# Designing a minibinder for a GGDEF domain-containing protein

Our target was a GGDEF domain-containing protein from Pseudomonadota.

Target sequence: MESLALHDALTGLPNRRLLFDRLELAIAHAHRNKSSIAVLYLDLDGFKQINDTLGHDAGDALLAMVANRLVSAVRQEDTVARLSGDEFVIALWEMNHTDHAGTLAAKLILALAQPYRIQGGDVSVTASIGVALYSPHGETAETLMKRADTALYEAKRKGRNGYCFAASLPERAMAHA

Starting binder: MKKKTFPLKVELTFEDGTTKEVTVEVSADDPDGFGAVITEQEPIRVRIPNFNPEEYKKFLEEQ

Co-folded model of the target and the binder:
């Protein structure tokens, strides 16, 4: 029962260490098979307000329900991880087609926006998501996570309740050599 | 006679930086209508700027 080195205690999801281990395996596999993976870096819009208004027990319940919705939306071979607070990451294994990451991100935004029944009341939140693809947005787990996190920041800056793909490169760096 | 749908005003942004708003009709048992727009238009950013969770909840409850 002691898997706290690899799993988040509140949600039971993989933690940051297990996520990175799985991403490294996924990248090695995708490299050999000429396939793709996606990293979706997500946080909840307004989570601090939920804790401040309804208390930390309500916030913890919300995080557990979010975790369940995320797991229900992905395949068994995909990974859903909780890194800290309201931050989650989804690693999509071996994608076969373009737009799978975008269509999943859109599905998640709508699914997470549905009300949560918490302690006799309805609670609503939205989510923002940053998306990075192996290999146009990076070829290492660290780079993919960093690019997804930057794209998440853009999604929040541009109005939240949405997703944003990582730029293939910073626009000024997209010029030829 | 037809399934009821819920209109989502969705903001799409494309690689060239242009942005447009579209209305996407989603149903309780066919969420893929949102996905179909994304697959067809391939935006780099999507958001739902004026989402009203209480209206969406009422729609779901009426289904």
């Amino acid at each position: 029962m002691e898997s706290l080195a690899l799993h988040d205690a509140l949600t039971g999801l993989p933690n940051r260490r297990l996520l990175f281990d799985r991403l490294e395996l996924a990248i090695a596999h995708a490299h050999r098979n000429k396939s793709s993976i996606a990293v979706l870096y997500l946080d909840l819009d307004g989570f601090k307000q939920i804790n401040d208004t309804l208390g930390h027990d309500a916030g913890d319940a919300l995080l557990a329900m979010v975790a369940n919705r995320l797991v229900s939306a992905v395949r068994q071979e995909d990974t859903v991880a909780r890194l800290s607070g309201d931050e989650f990451v989804i690693a999509l294994w071996e994608m076969n087609h373009t737009d799978h990451a975008g269509t999943l991100a859109a599905k998640l935004i709508l699914a997470l926006a549905q009300p949560y029944r918490i302690q006799g009341g309805d609670v609503s939140v939205t989510a923002s998501i940053g998306v990075a693809l192996y290999s146009p947005h990076g070829e290492t787990a660290e780079t993919l996570m960093k690019r997804a996190d930057t794209a998440l920041y853009e999604a929040k800056r541009k109005g939240r309740n949405g997703y944003c793909f990582a730029a293939s490169l910073p626009e000024r760096a997209m010029a030829h050599a | 006679m037809k399934k009821k749908t819920f209109p989502l005003k969705v903001e799409l942004t494309f690689e060239d930086g242009t942005t447009k708003e579209v209305t996407v009709e989603v149903s309780a048992d066919d969420p893929d209508g949102f996905g179909a727009v994304i697959t067809e238009q391939e935006p780099i950013r999507v958001r739902i700027p004026n989402f009203n969770p209480e209206e969406y909840k009422k729609f779901l409850e009426e289904q």

Every structure and binding outcome you will meet here was computed, not measured.

## 1. Binder positions 6 and 45

We began with leucine in place of Phe6 and alanine in place of Arg45, which seemed, in the predictions, to favor binding. Arg45, on the binder's third strand, had pressed a positive charge against the target's Lys158. Alanine kept the contact with target Cys164 and plausibly relieved that repulsion. Position 6 had no lasting contact, though we cannot rule out a contribution. This became the parent sequence.

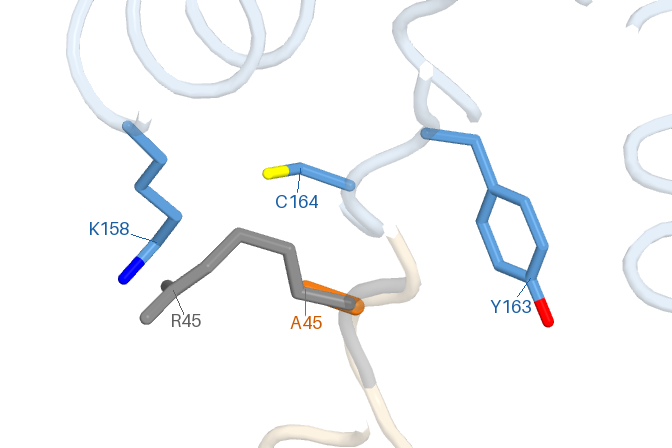
Alanine in place of Arg45 near target Lys158, Tyr163 and Cys164, with the old side chain gray, the new one orange and target residues blue. In every panel, a dashed line is a polar contact in that particular model; the description keeps to bonds found in a majority of the models.

## 2. Binder positions 8, 45 and 61

When we put aspartate in place of Leu8, leucine in place of Ala45 and aspartate in place of Glu61, predicted affinity fell sharply. The model could not place this binder reliably, so there were no new contacts to read. Leu8 had only grazed target Leu110, but a charge on that first strand might have upset the binder's fold. We kept the parent sequence.

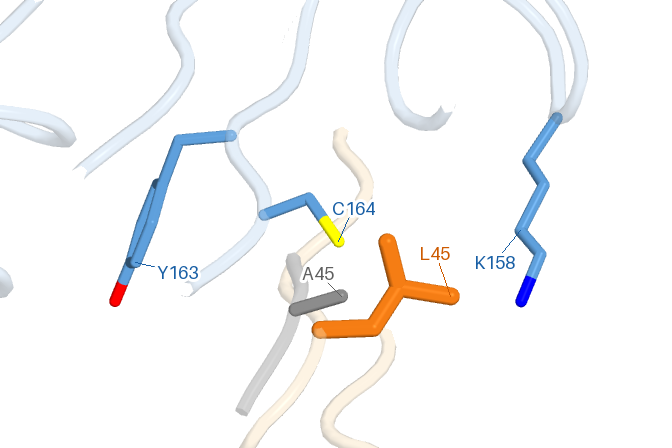
Leucine in place of Ala45, with target Lys158, Tyr163 and Cys164.

## 3. Binder positions 29, 42 and 50

With asparagine in place of Asp29, lysine in place of Glu42 and lysine in place of Asn50, expected affinity increased. Of these loop positions, only 42 found a partner, forming a salt bridge with target Asp99. Trading an acid for a base there is the natural explanation, although the substitutions were not tested separately. Binder Pro31 also settled against target Lys107. We carried all three forward.

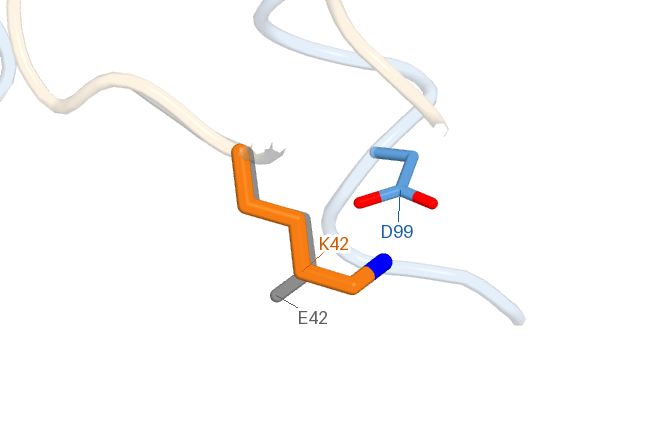
Lysine in place of Glu42, with target Asp99.

## 4. Binder positions 4, 35 and 44

Glutamate in place of Lys4, leucine in place of Gly35 and valine in place of Ile44 probably left the binder holding less tightly, by the model's estimate. Leu35, on the first helix, reached target Thr103, Ala106 and Lys107, but binder Phe34 lost target Ala106 and binder Pro31 lost target Lys107. Perhaps the newcomer displaced its neighbors. Val44 kept the backbone hydrogen bond to target Phe165, and position 4 stayed off the interface. The parent sequence stood.

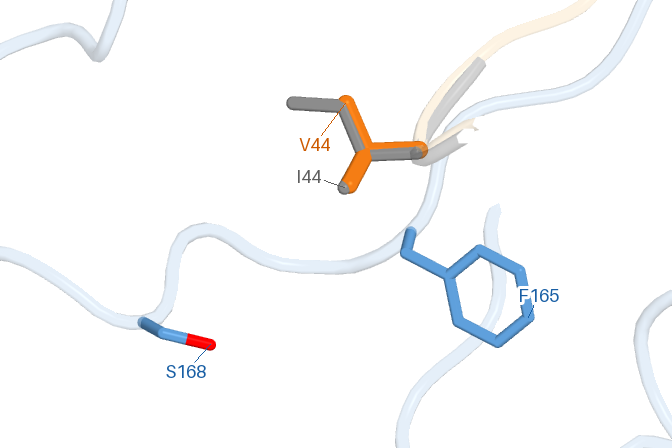
Valine in place of Ile44, with target Phe165 and Ser168.

## 5. Binder positions 44 and 60

The variant with serine in place of Ile44 and asparagine in place of Leu60 performed worse than the parent sequence in the predictions, and was dropped. The contacts hardly tell us why: Ser44 still bonded to the backbone of target Phe165, and Asn60 still lay against target Gln114. Possibly these polar residues supported the binder's third strand and second helix less well.

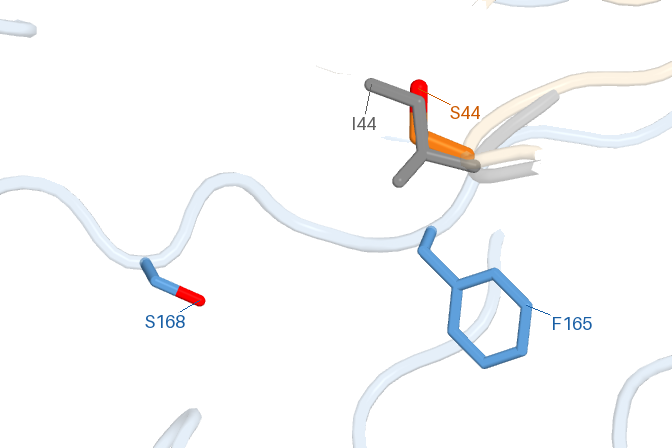
Serine in place of Ile44, with target Phe165 and Ser168.

## 6. Binder positions 43, 60 and 61

From what the model said, alanine in place of Pro43, arginine in place of Leu60 and threonine in place of Glu61 likely diminished binding. Thr61 removed a negative charge near target Asp122, but Arg60 only brushed target Gln114, and Ala43 lost proline's faint touch on target Tyr163. Binder Ile38 also left target Gly102, Thr103 and Tyr163. A new salt bridge from binder Asp32 to target Lys107 apparently did not compensate, so we moved on unchanged.

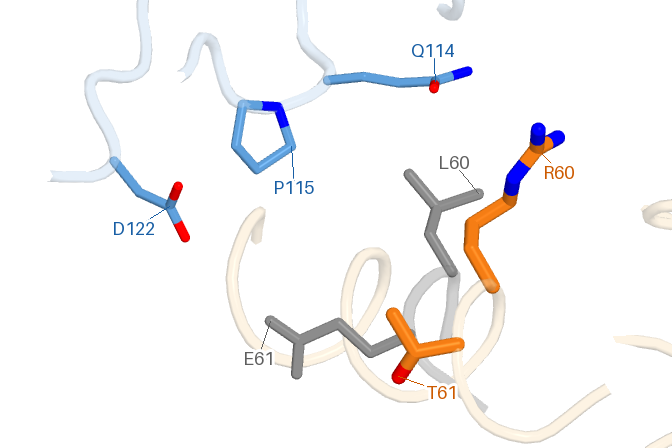
Arginine in place of Leu60 and threonine in place of Glu61, with target Gln114, Pro115 and Asp122.

## 7. Binder positions 3 and 39

Arginine in place of Lys3 and valine in place of Thr39 seemed inconsequential for predicted binding. Position 3 made no lasting contact either way. Val39, on the first helix, rested against target Asp99, which threonine had only skimmed, but a nonpolar group presumably had little to offer an acid. Neither substitution was kept.

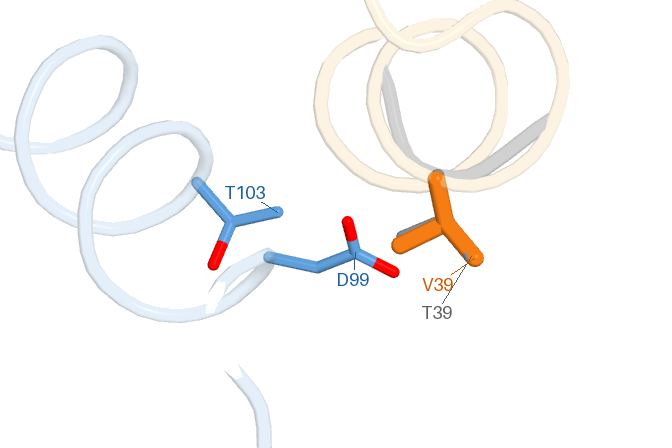
Valine in place of Thr39, with target Asp99 and Thr103.

## 8. Binder positions 28 and 51

When we put glutamate in place of Ala28 and aspartate in place of Phe51, computed affinity dropped steeply. Phe51 had reached from a loop onto target Ala113 and Thr126, while aspartate held neither. Binder Tyr56 lost its hold on target Leu110, Ala113 and Gln114 too, suggesting that the two rings worked together. Glu28 gave up a marginal contact with target Gln114. We discarded the pair.

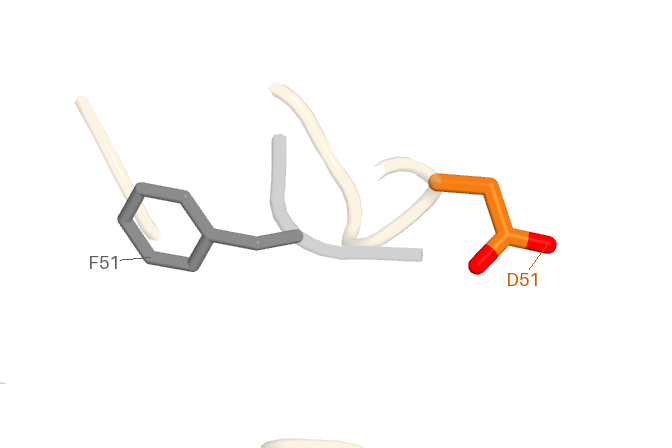
Aspartate in place of Phe51, with the old binder laid onto the new pose and no target residue near enough to draw.

## 9. Binder positions 45, 51 and 56

With arginine in place of Ala45, methionine in place of Phe51 and histidine in place of Tyr56, expected affinity decreased greatly. Arg45 brought back the like charge beside target Lys158. Neither Met51 nor His56 engaged the target, and binder Lys57 lost its salt bridge to target Asp122. Any of these could have mattered, but notice that methionine, though hydrophobic, did not reproduce the ring's contacts. The parent sequence remained.

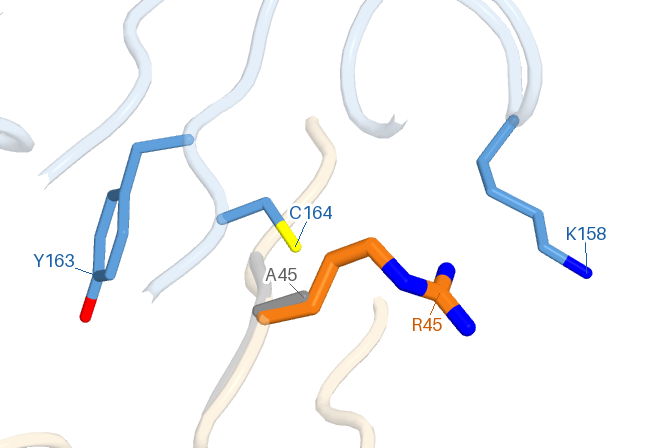
Arginine in place of Ala45, with target Lys158, Tyr163 and Cys164.

## 10. Binder positions 34, 35 and 44

Leucine in place of Phe34, leucine in place of Gly35 and valine in place of Ile44 probably left the binder holding more tightly, as modelled. Leu34 sat on target Ala106 and Leu35 on target Thr103 and Lys107, while binder Leu8 and Pro31 took up target Leu110, which Phe34 had covered. Val44 kept its backbone bond.

Now recall trial 4, which shared the last two substitutions. The smaller residue at 34 may have made room for Leu35, although the absence of Glu4 could also have helped. This became the parent sequence.

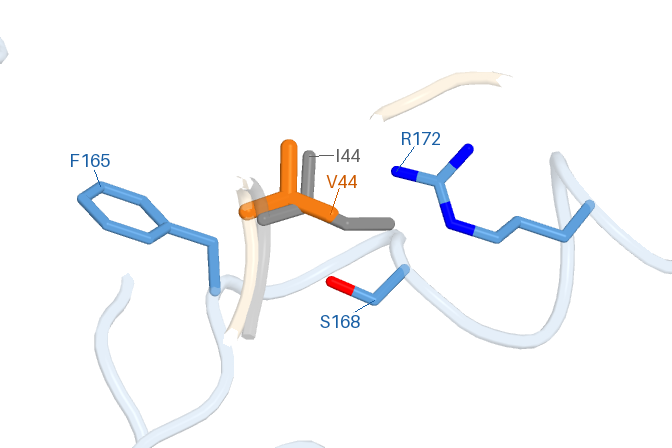
Valine in place of Ile44, with target Phe165, Ser168 and Arg172.

## 11. Binder positions 34, 45 and 61

The variant with isoleucine in place of Leu34, valine in place of Ala45 and methionine in place of Glu61 was predicted to perform far worse than the parent sequence. Ile34 shifted from target Ala106 to Leu110, which binder Leu8 and Ile48 then lost. Val45 pressed against target Lys158, and Met61 found no partner. Branching close to the backbone may have fitted poorly at 34 or 45. We kept none of them.

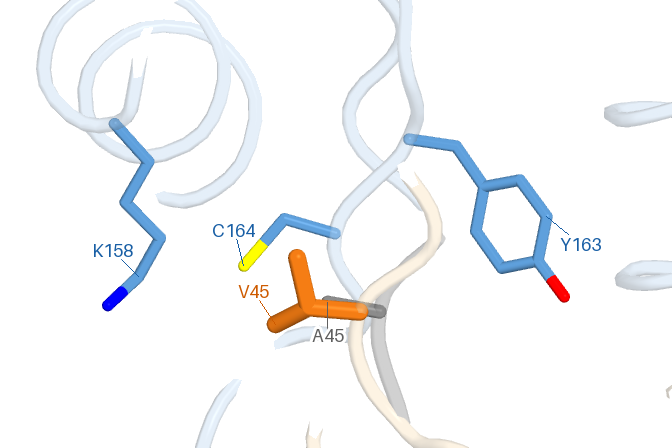
Valine in place of Ala45, with target Lys158, Tyr163 and Cys164.

## 12. Binder positions 34, 42 and 51

According to the model, tyrosine in place of Leu34, arginine in place of Lys42 and tyrosine in place of Phe51 likely diminished binding a great deal. Arg42 preserved the salt bridge to target Asp99. Tyr34 hydrogen-bonded to the backbone of target Ala106, and Tyr51 exchanged target Thr126 for Leu110. Both rings now touched that leucine, while binder Leu8 and Pro31 lost it, so I would suspect crowding. The variant was set aside.

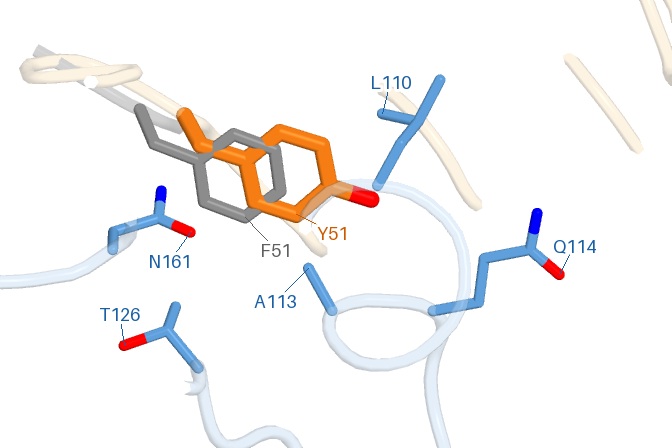
Tyrosine in place of Phe51, with target Leu110, Ala113, Gln114, Thr126 and Asn161.

## 13. Binder positions 45 and 46

Leucine in place of Ala45 and threonine in place of Val46 seemed unfavorable to predicted binding. Leu45 added contact with target Lys158 and Thr46 added a hydrogen bond to target Tyr163, while binder Arg47 slipped off target Arg160. Extra bulk at 45, or partly burying a hydroxyl at 46, may have cost more than the new contacts repaid. We stayed with the parent sequence.

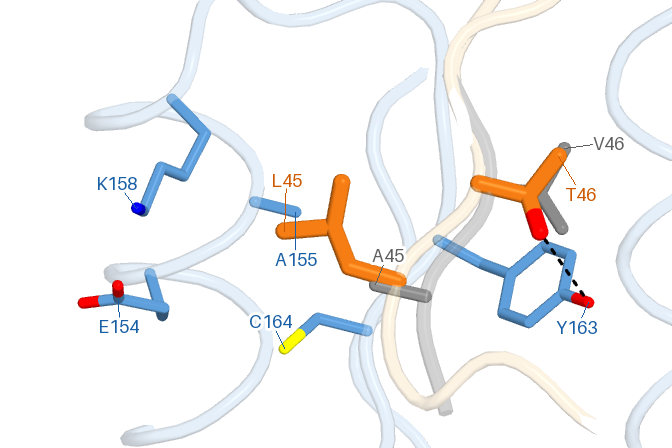
Leucine in place of Ala45 and threonine in place of Val46, with target Glu154, Ala155, Lys158, Tyr163 and Cys164.

## 14. Binder positions 15 and 44

When we put valine in place of Glu15 and methionine in place of Val44, computed affinity held about level. Position 15 stayed clear of the target. Met44 retained the backbone bond to target Phe165 and also leaned on that residue, to no evident benefit, suggesting that the backbone did the main work here. Neither was adopted.

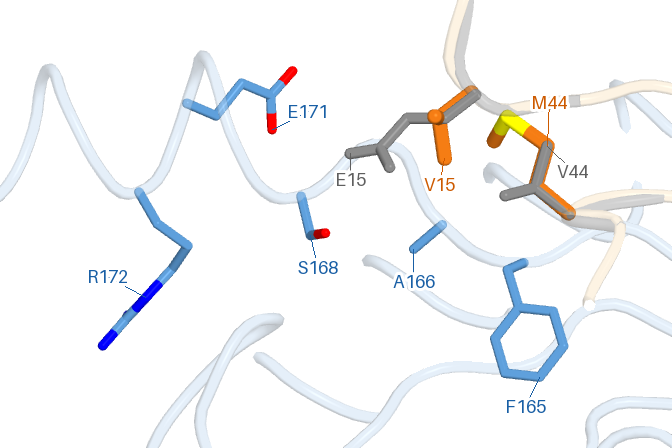
Methionine in place of Val44 and valine in place of Glu15, with target Phe165, Ala166, Ser168, Glu171 and Arg172.

## 15. Binder positions 14, 51 and 60

With tyrosine in place of Phe14, glutamate in place of Phe51 and valine in place of Leu60, expected affinity decreased sharply. Glu51 abandoned target Ala113 and Thr126, and binder Tyr56 again lost target Ala113, echoing trial 8. The shorter Val60 scarcely reached target Gln114, and position 14 remained off the interface. Losing the ring at 51 was the likeliest cause. The parent sequence stood.

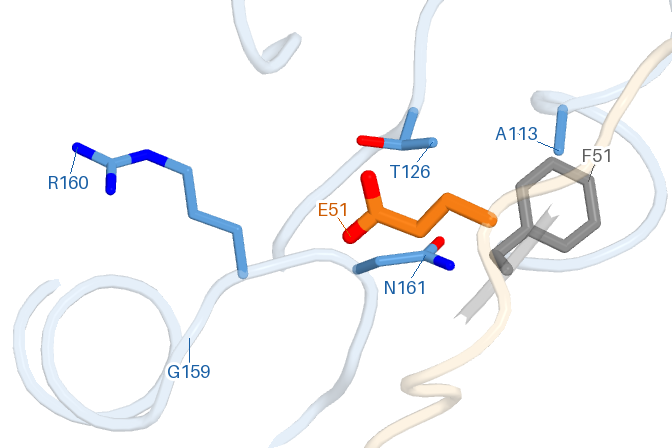
Glutamate in place of Phe51, with target Ala113, Thr126, Gly159, Arg160 and Asn161.

## 16. Binder positions 17 and 48

Tryptophan in place of Gly17 and serine in place of Ile48 probably left the binder holding far less tightly, the model suggested. Ser48 kept backbone pairing with target Asn161 but lost isoleucine's nonpolar contact with target Leu110, and binder Arg47 left target Gly159 and Arg160. Trp17 made no lasting contact, though replacing a glycine could have strained the fold. We discarded both.

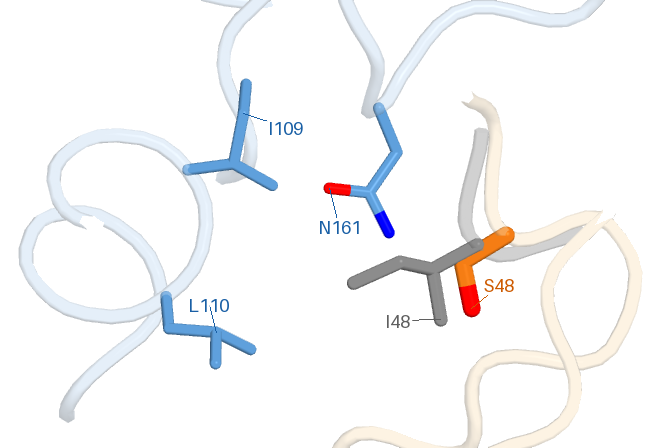
Serine in place of Ile48, with target Ile109, Leu110 and Asn161.

## What the target wants

The best design came from trial 10 and carried the substitutions of trials 1, 3 and 10. Its interface was modelled with confidence, and its predicted binding was far better than the starting binder's.

Final binder: MKKKTLPLKVELTFEDGTTKEVTVEVSANDPDGLLAVITEQKPVAVRIPKFNPEEYKKFLEEQ

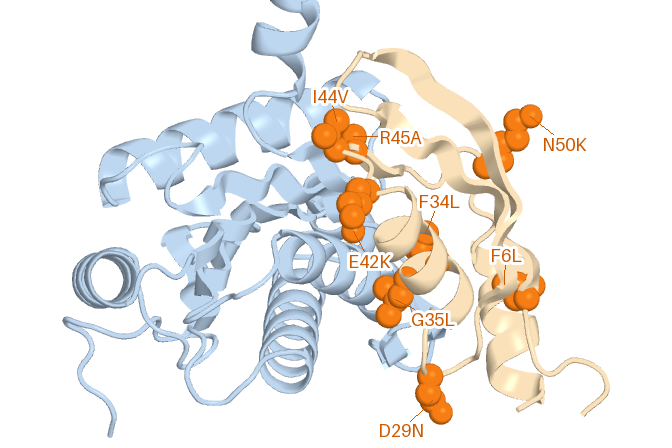
The whole final complex, with the target pale blue, the binder pale orange and side chains that differ from the start as orange spheres.

So what should you take away? Since substitutions always came in groups, these preferences are inferences. The predictions favor a binder whose residues 44, 46 and 48 pair through their backbones with target Phe165, Tyr163 and Asn161. Along that stretch they favor a hydrophobic residue at 44, a small alanine at 45, valine at 46 and isoleucine at 48, with Arg47 reaching the backbone of target Lys158.

Against the target's helix, they favor well-fitted nonpolar side chains: binder Leu34, Leu35 and Ile38 over target Thr103, Ala106 and Lys107, and binder Leu8 and Pro31 on target Leu110. Further along, they favor binder Phe51 and Tyr56 on target Ala113, and binder Leu60 on target Gln114. At the edges, they favor lysines at 42 and 57, facing target Asp99 and Asp122.

They argue against bulk or positive charge at binder position 45, isoleucine or tyrosine at 34, serine at 48, and replacing Phe51 or Leu60, since every variant that did so lost ground. Added contacts alone were no guarantee of better predicted binding, especially when a neighbor lost its own.